User: What is the target, and where does the binder sit on it?

Expert: The target is a gammaproteobacterial protein of the NHLP leader peptide natural product family, possibly just one domain of it. The site combines its N-terminal residues, part of a helix, several strands and neighboring loops.

User: Here is the target sequence: MPLHENWQKMSSELHRVIAQAWLEPDFAEKLKKDPKTTITEFTNGDVFFAEGERVEVDATTFSWRIVQAQDNPLEAVTVIPVPPKPADVTTEELKQWAEEDNGEFSRRFKASCC

The starting minibinder has three helices and this sequence: SKELSMEEILRRSAVPLVRFYSFMGLSEEESKEAAFDYLVKVLKESMSEEEAKELAKKVVEEAVEEYKKFLEENQ

The two are predicted to dock like this:
Amino acid sequence: MPLHENWQKMSSELHRVIAQAWLEPDFAEKLKKDPKTTITEFTNGDVFFAEGERVEVDATTFSWRIVQAQDNPLEAVTVIPVPPKPADVTTEELKQWAEEDNGEFSRRFKASCC
Amino acid sequence: SKELSMEEILRRSAVPLVRFYSFMGLSEEESKEAAFDYLVKVLKESMSEEEAKELAKKVVEEAVEEYKKFLEENQ
């Protein structure tokens, strides 16, 4: 049994964050500079981070991952993917993807991880 | 002092690992195993495999309990 009863919600929250970053340049800037606060506020606390947890944004990947910190291999860094916006996505598609309806973002995201 | 012990640093890493896997839909046991595997790989660089496994198990169990407590208080 998963530890969190809303365990599927994390993927939906990530899609919402990414879609919002593609829709709003100011949000994308905030996300790059302070991902922990930006994500926590946008998700209304549904996504939270441990005190002192290191979080970074990466435009070159399509998957959430945990990596070792360069300056301390004992520390983990949570890497949030914010890939470039697909050329043919519309505002309406972005809103749909943000609502976790198994839209094209999810299909496209899986196909790009390899 | 303000410097964190190795165990404190590891616990700060274990909580986000367990949360991450739990949010990806893994069971409690699957999430613990994944976090354990990560920590063992990291710790093997500085101690024996047996020592790494013992410490990683302790830290992961503590992180799971901390996360469960958080969930109960905020749900």

How should I read the results?

Expert: Every structure and binding effect here is a computational prediction rather than a measurement. Each design is compared with the template, meaning the best design so far.

User: What does R19F do in the binder's first helix?

Expert: Predicted binding is weaker. In the template, Arg19 forms a salt bridge with the target's Glu53 and a hydrogen bond to the backbone of its Phe48. Phenylalanine can supply neither, which probably explains the loss, though the variant has no reliable pose to inspect. Arg19 stays.

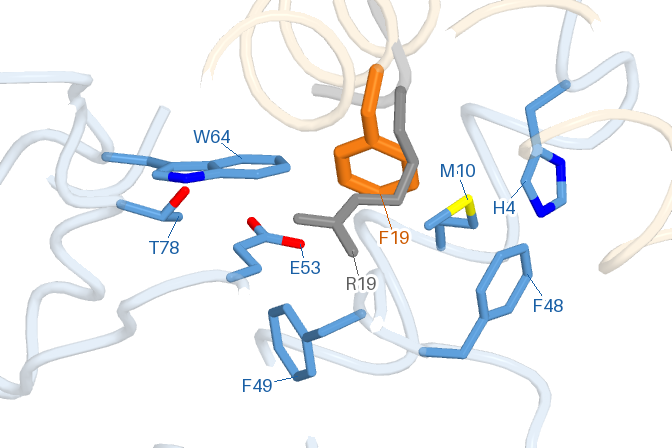
R19F near the target's Phe48, Phe49 and Glu53, with the old side chain gray, the new one orange and target residues blue. Dashes in these pictures mark polar contacts in a single prediction; the text counts only contacts that most of the models share.

User: And F23Y, further along that helix?

Expert: The modelled interaction is essentially unchanged. Phe23 lies against the target's His4 and Met10, while Tyr23 lies against its Met10 and Trp64. The binder's Leu71 also picks up the target's Phe48. Either aromatic ring seems to suit this patch, and the template keeps phenylalanine.

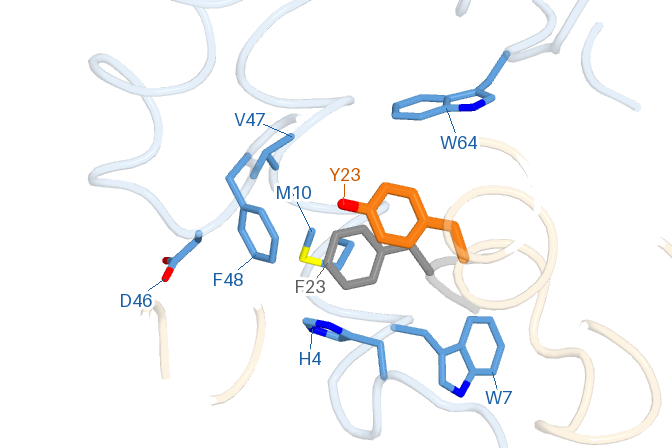
F23Y with the target's His4, Met10 and Trp64.

User: What about L10K+P16D+L17F+F23V, all in the first helix?

Expert: The combination is computed to be highly unfavorable. In the template, these positions rest on the target's Leu74, Glu53, Ile66 and His4/Met10, respectively. The variant has no dependable pose. Lysine brings charge to a nonpolar contact, aspartate may repel Glu53, phenylalanine adds bulk and valine removes a ring. Any of these could contribute, and none is carried forward.

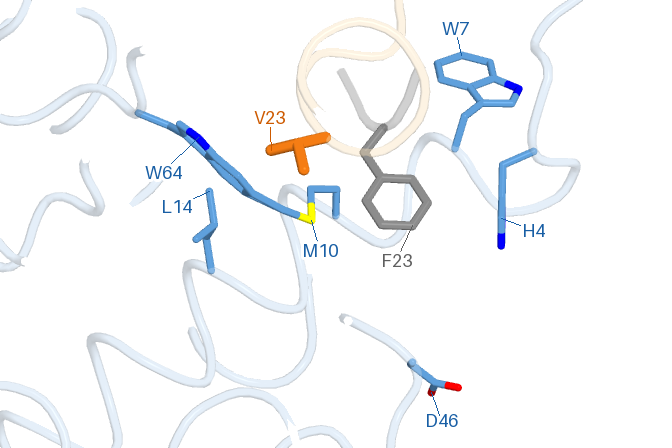
F23V near the target's His4, Met10 and Trp64, with the variant laid onto the earlier design's pose.

User: How does Y38W fare in the second helix?

Expert: Predicted binding is stronger. Tyr38 only grazes the target's Ile66, Val67, Gln68 and Ala76, whereas Trp38 packs against Gln68 and Ala76. The larger ring system plausibly closes a gap over these strands. This design becomes the template.

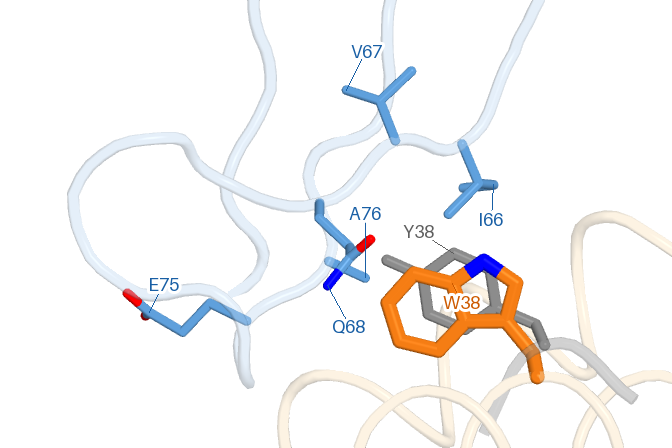
Y38W beside the target's Ile66, Gln68 and Ala76.

User: What does F23Y do with Trp38 in place?

Expert: It is computed to be neutral again. Here Phe23 contacts the target's Met10 and Trp64, and tyrosine adds its His4, while the binder's Arg19 loses its hydrogen bond to the target's Phe48 backbone. The hydroxyl offers no evident net benefit, so Phe23 remains.

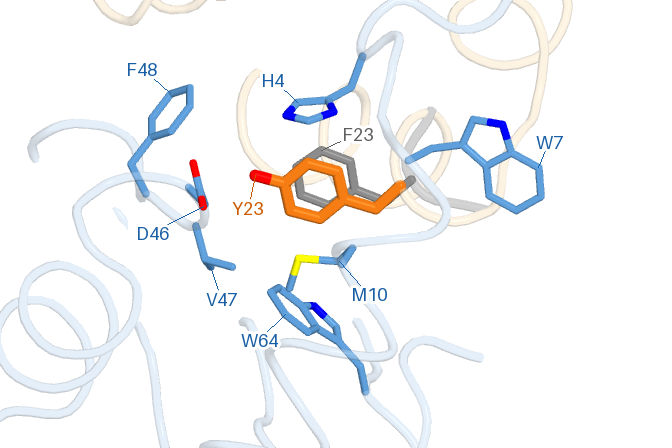
F23Y among the target's His4, Met10, Phe48 and Trp64.

User: What about S27V, in the loop after the first helix?

Expert: Predicted binding holds steady. Ser27 touches the target's Met1, and valine makes no lasting contact with the target. That touch appears dispensable, and the template is unchanged.

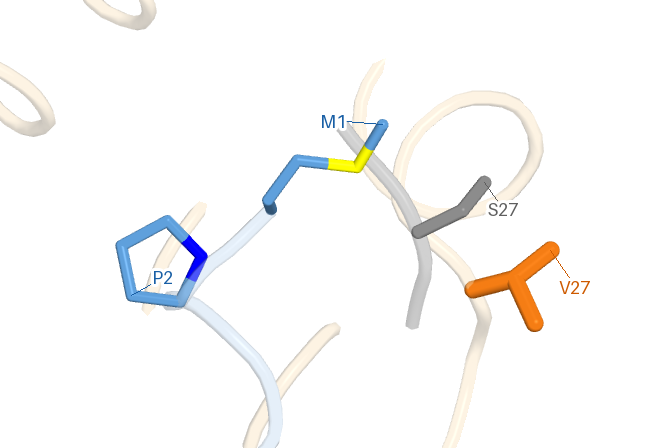
S27V near the target's Met1 and Pro2.

User: And S22A, back in the first helix?

Expert: The modelled interaction stays about the same. Ser22 hydrogen-bonds to the backbone of the target's Leu3 and His4 and packs against Leu3. Alanine lacks the hydroxyl and keeps only the packing. The hydrogen bonding may add little because water can also satisfy these backbone groups. The template retains serine.

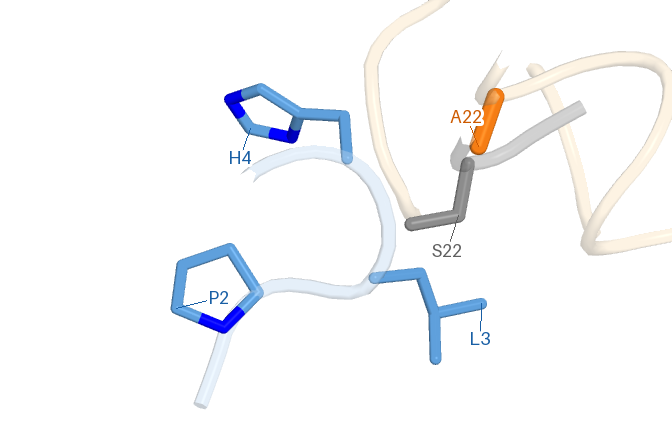
S22A next to the target's Pro2, Leu3 and His4.

User: What happens with I9Q+R12V+L26W+E28V, running from the first helix into the second?

Expert: The modelled interaction gets weaker. Ile9 packs against the target's Leu74 and Glu75; glutamine keeps Leu74 and hydrogen-bonds to Asn72, but loses Glu75. Val12 gives up arginine's faint contact with the target's Gly52. Trp26, like leucine, merely brushes the target's N-terminus, and Val28 preserves glutamate's contacts with the target's Met1 and Leu3. The binder's Val15 also leaves the target's Ala50.

Reduced packing along the first helix is a possible cause, but no mutation can be singled out. The set is dropped.

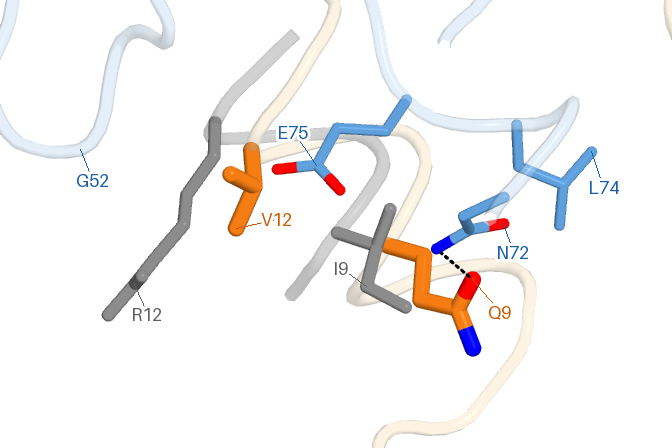
I9Q and R12V with the target's Gly52, Asn72, Leu74 and Glu75.

User: What does E28R do on its own?

Expert: The charge reversal is computed to be roughly neutral. Glu28, early in the second helix, shares a backbone-to-backbone hydrogen bond with the target's Met1 and packs against its Leu3. Arginine just leans on Met1. Neither the charge nor those contacts seem decisive, and Glu28 stays.

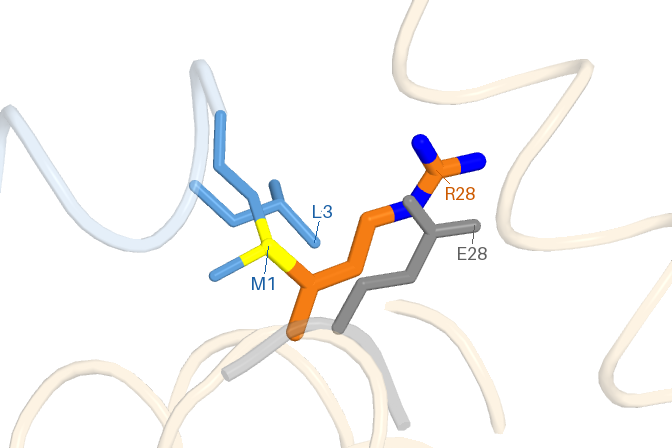
E28R beside the target's Met1 and Leu3.

User: How about L26M in the nearby loop?

Expert: Predicted binding is much the same. Leu26 skims the target's Pro2, and methionine skims its Met1, Pro2 and Leu3. Neither packs firmly, so exchanging these hydrophobic side chains probably matters little to the interface. Leucine is kept.

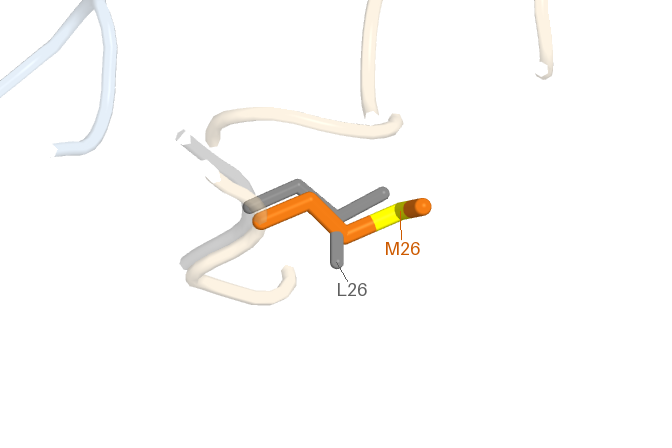
L26M, with no target residue close enough to be drawn.

User: What comes of R12H+S13V+P16I+W38I, across the first two helices?

Expert: Predicted binding is far weaker. In the template, Arg12 grazes the target's Gly52, Ser13 hydrogen-bonds to the backbone of its Leu74 and Ala76, Pro16 rests on its Glu53, and Trp38 covers its Gln68 and Ala76. Valine cannot make serine's side-chain hydrogen bonds, and isoleucine lacks tryptophan's broad face. Both are plausible causes, but with simultaneous mutations and no trustworthy pose, the blame cannot be divided. The template stands.

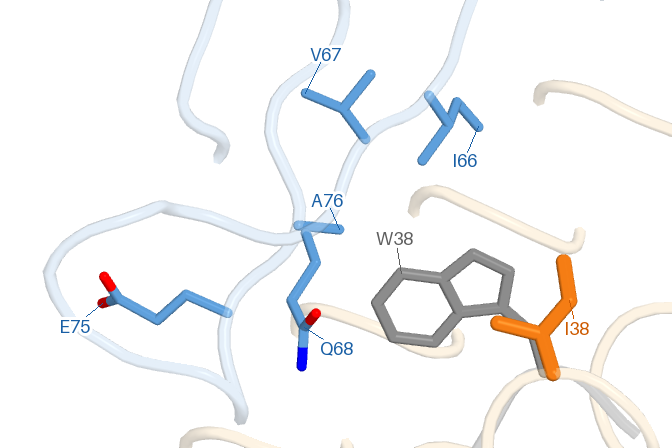
W38I near the target's Ile66, Gln68 and Ala76.

User: And M24T, at the end of the first helix?

Expert: The modelled interaction hardly shifts. Met24 makes only glancing contact with the target's Trp7, while threonine touches its C-terminal Cys114 instead. The exchange seems to gain nothing, so methionine stays.

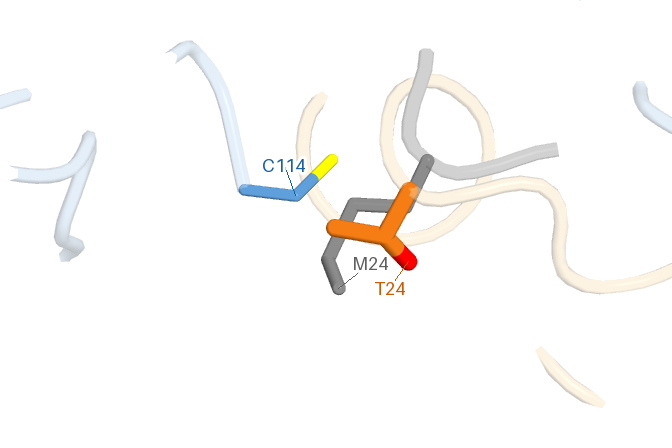
M24T with the target's Cys114.

User: What does S13Y do in the middle of that helix?

Expert: It is computed to be strongly unfavorable. Ser13 sits against the target's Ala76 and hydrogen-bonds to the backbone of its Leu74 and Ala76. Tyrosine also has a hydroxyl, but carries it at the far end of a bulky ring. No reliable pose emerges, so crowding and lost hydrogen bonds are inferences. A need for a small polar residue would also fit the earlier set containing S13V. Serine is retained.

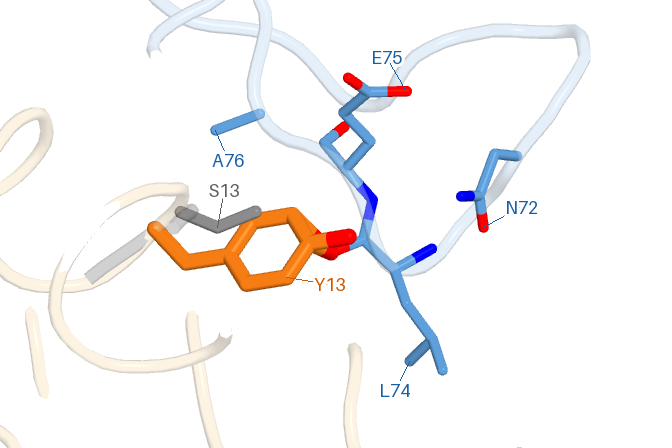
S13Y near the target's Leu74, Glu75 and Ala76.

User: What about E50K in the third helix?

Expert: Predicted binding is effectively unchanged. Neither Glu50 nor Lys50 makes a persistent contact with the target, which probably explains why either charge is tolerated. The template keeps glutamate.

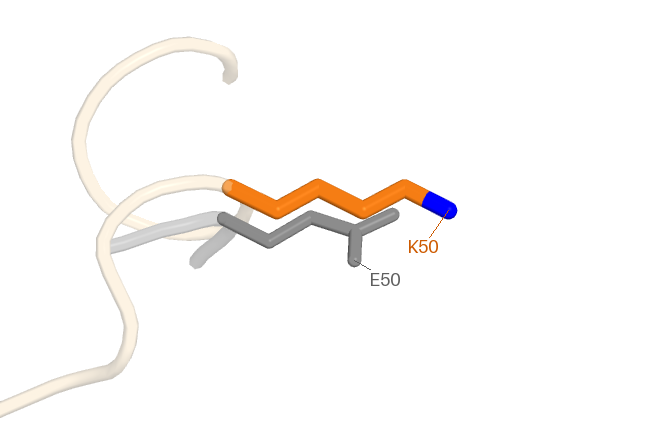
E50K, with no target residue near enough to be shown.

User: How does P16N fare in the first helix?

Expert: The modelled interaction gets stronger. Pro16 simply packs against the target's Glu53. Asparagine hydrogen-bonds to the target's Thr78 and to the backbone of its Arg54 and Ala76. The binder's Leu17 also gains the target's Ala76, and Arg19 gains packing with its Phe49 and Glu53, although the binder's Val15 loses the target's Ala50.

The amide likely satisfies polar strand groups that proline cannot, and removing proline may also let the helix settle. Asn16 joins Trp38 in the template.

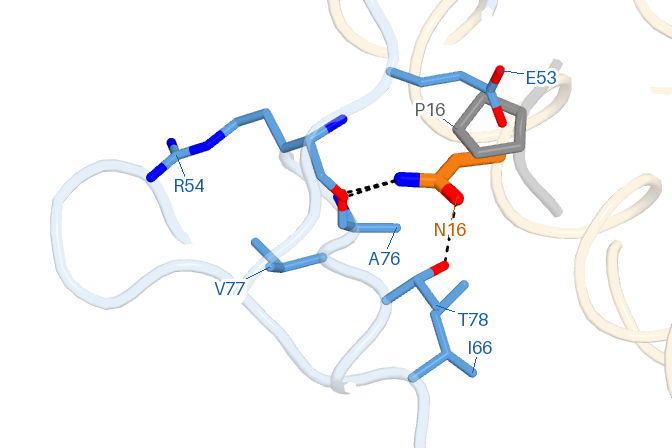
P16N with the target's Glu53, Arg54, Ala76 and Thr78.

User: What happens with V15I+N16T+V18L+S46K, in the first and second helices?

Expert: Together they are computed to be favorable. Ile15 reaches the target's Glu53, where valine had no stable contact. Thr16 keeps the hydrogen bond to the target's Arg54 backbone, trading asparagine's other hydrogen bonds for packing against Ala76 and Val77. Leu18 contacts the target's Leu3, as valine did. Unlike serine, Lys46 reaches the target's Leu74, presumably with its hydrocarbon stem. The binder's Trp38 also gains the target's Ile66.

Broader packing may explain the improvement, though no single mutation can be credited. The whole set enters the template.

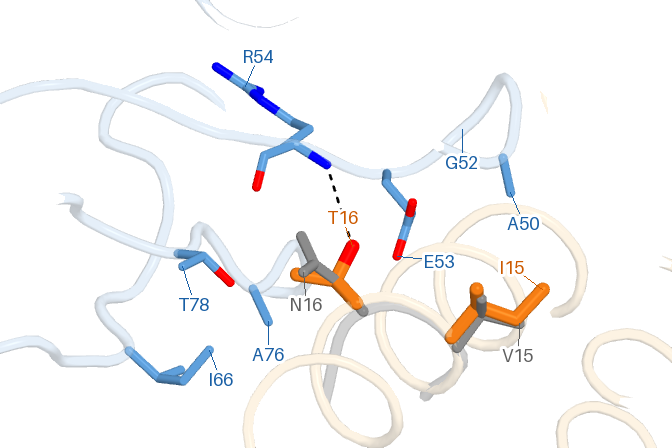
N16T and V15I with the target's Glu53, Arg54 and Ala76.

User: Which design is best overall?

Expert: The one just described, which differs from the start by V15I+P16T+V18L+Y38W+S46K. Its predicted binding is far stronger than the starting design's, and its interface is modelled with confidence.

Its sequence is: SKELSMEEILRRSAITLLRFYSFMGLSEEESKEAAFDWLVKVLKEKMSEEEAKELAKKVVEEAVEEYKKFLEENQ

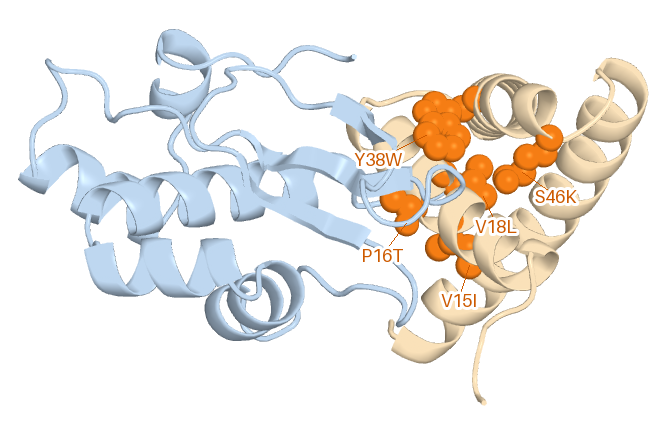
The whole final complex, with the target pale blue, the binder pale orange and side chains that differ from the start as orange spheres.

User: So what does this target want from a binder?

Expert: The predictions favor a first helix that combines well-placed polar groups with hydrophobic packing. Binder position 13 suits a small serine against the target's Leu74 and Ala76 backbone. Position 16 suits a compact, neutral hydrogen-bonding residue, asparagine or threonine, facing the target's Arg54 backbone. Position 19 suits arginine, linking the target's Glu53 and Phe48. In the second helix, tryptophan is favored at 38, over the target's Ile66, Gln68 and Ala76.

Around these, the best model lays the binder's Met6, Ile9 and Leu10 on the target's Leu74, and Leu17 and Phe20 on its Ile66. Either phenylalanine or tyrosine at binder position 23 covers the target's Met10 and Trp64, while the third helix's Phe70 and Leu71 meet its Phe48. Most of these contacts are not tested individually, and the binder's Ile15, Leu18 and Lys46 are supported only as a group with Thr16.

The predictions argue against a bulky ring at 13 or an uncharged aromatic in place of Arg19, and suggest caution about changing several packing residues at once. The single mutations tried at binder positions 22, 24, 26, 27, 28 and 50 leave predicted binding about where it was.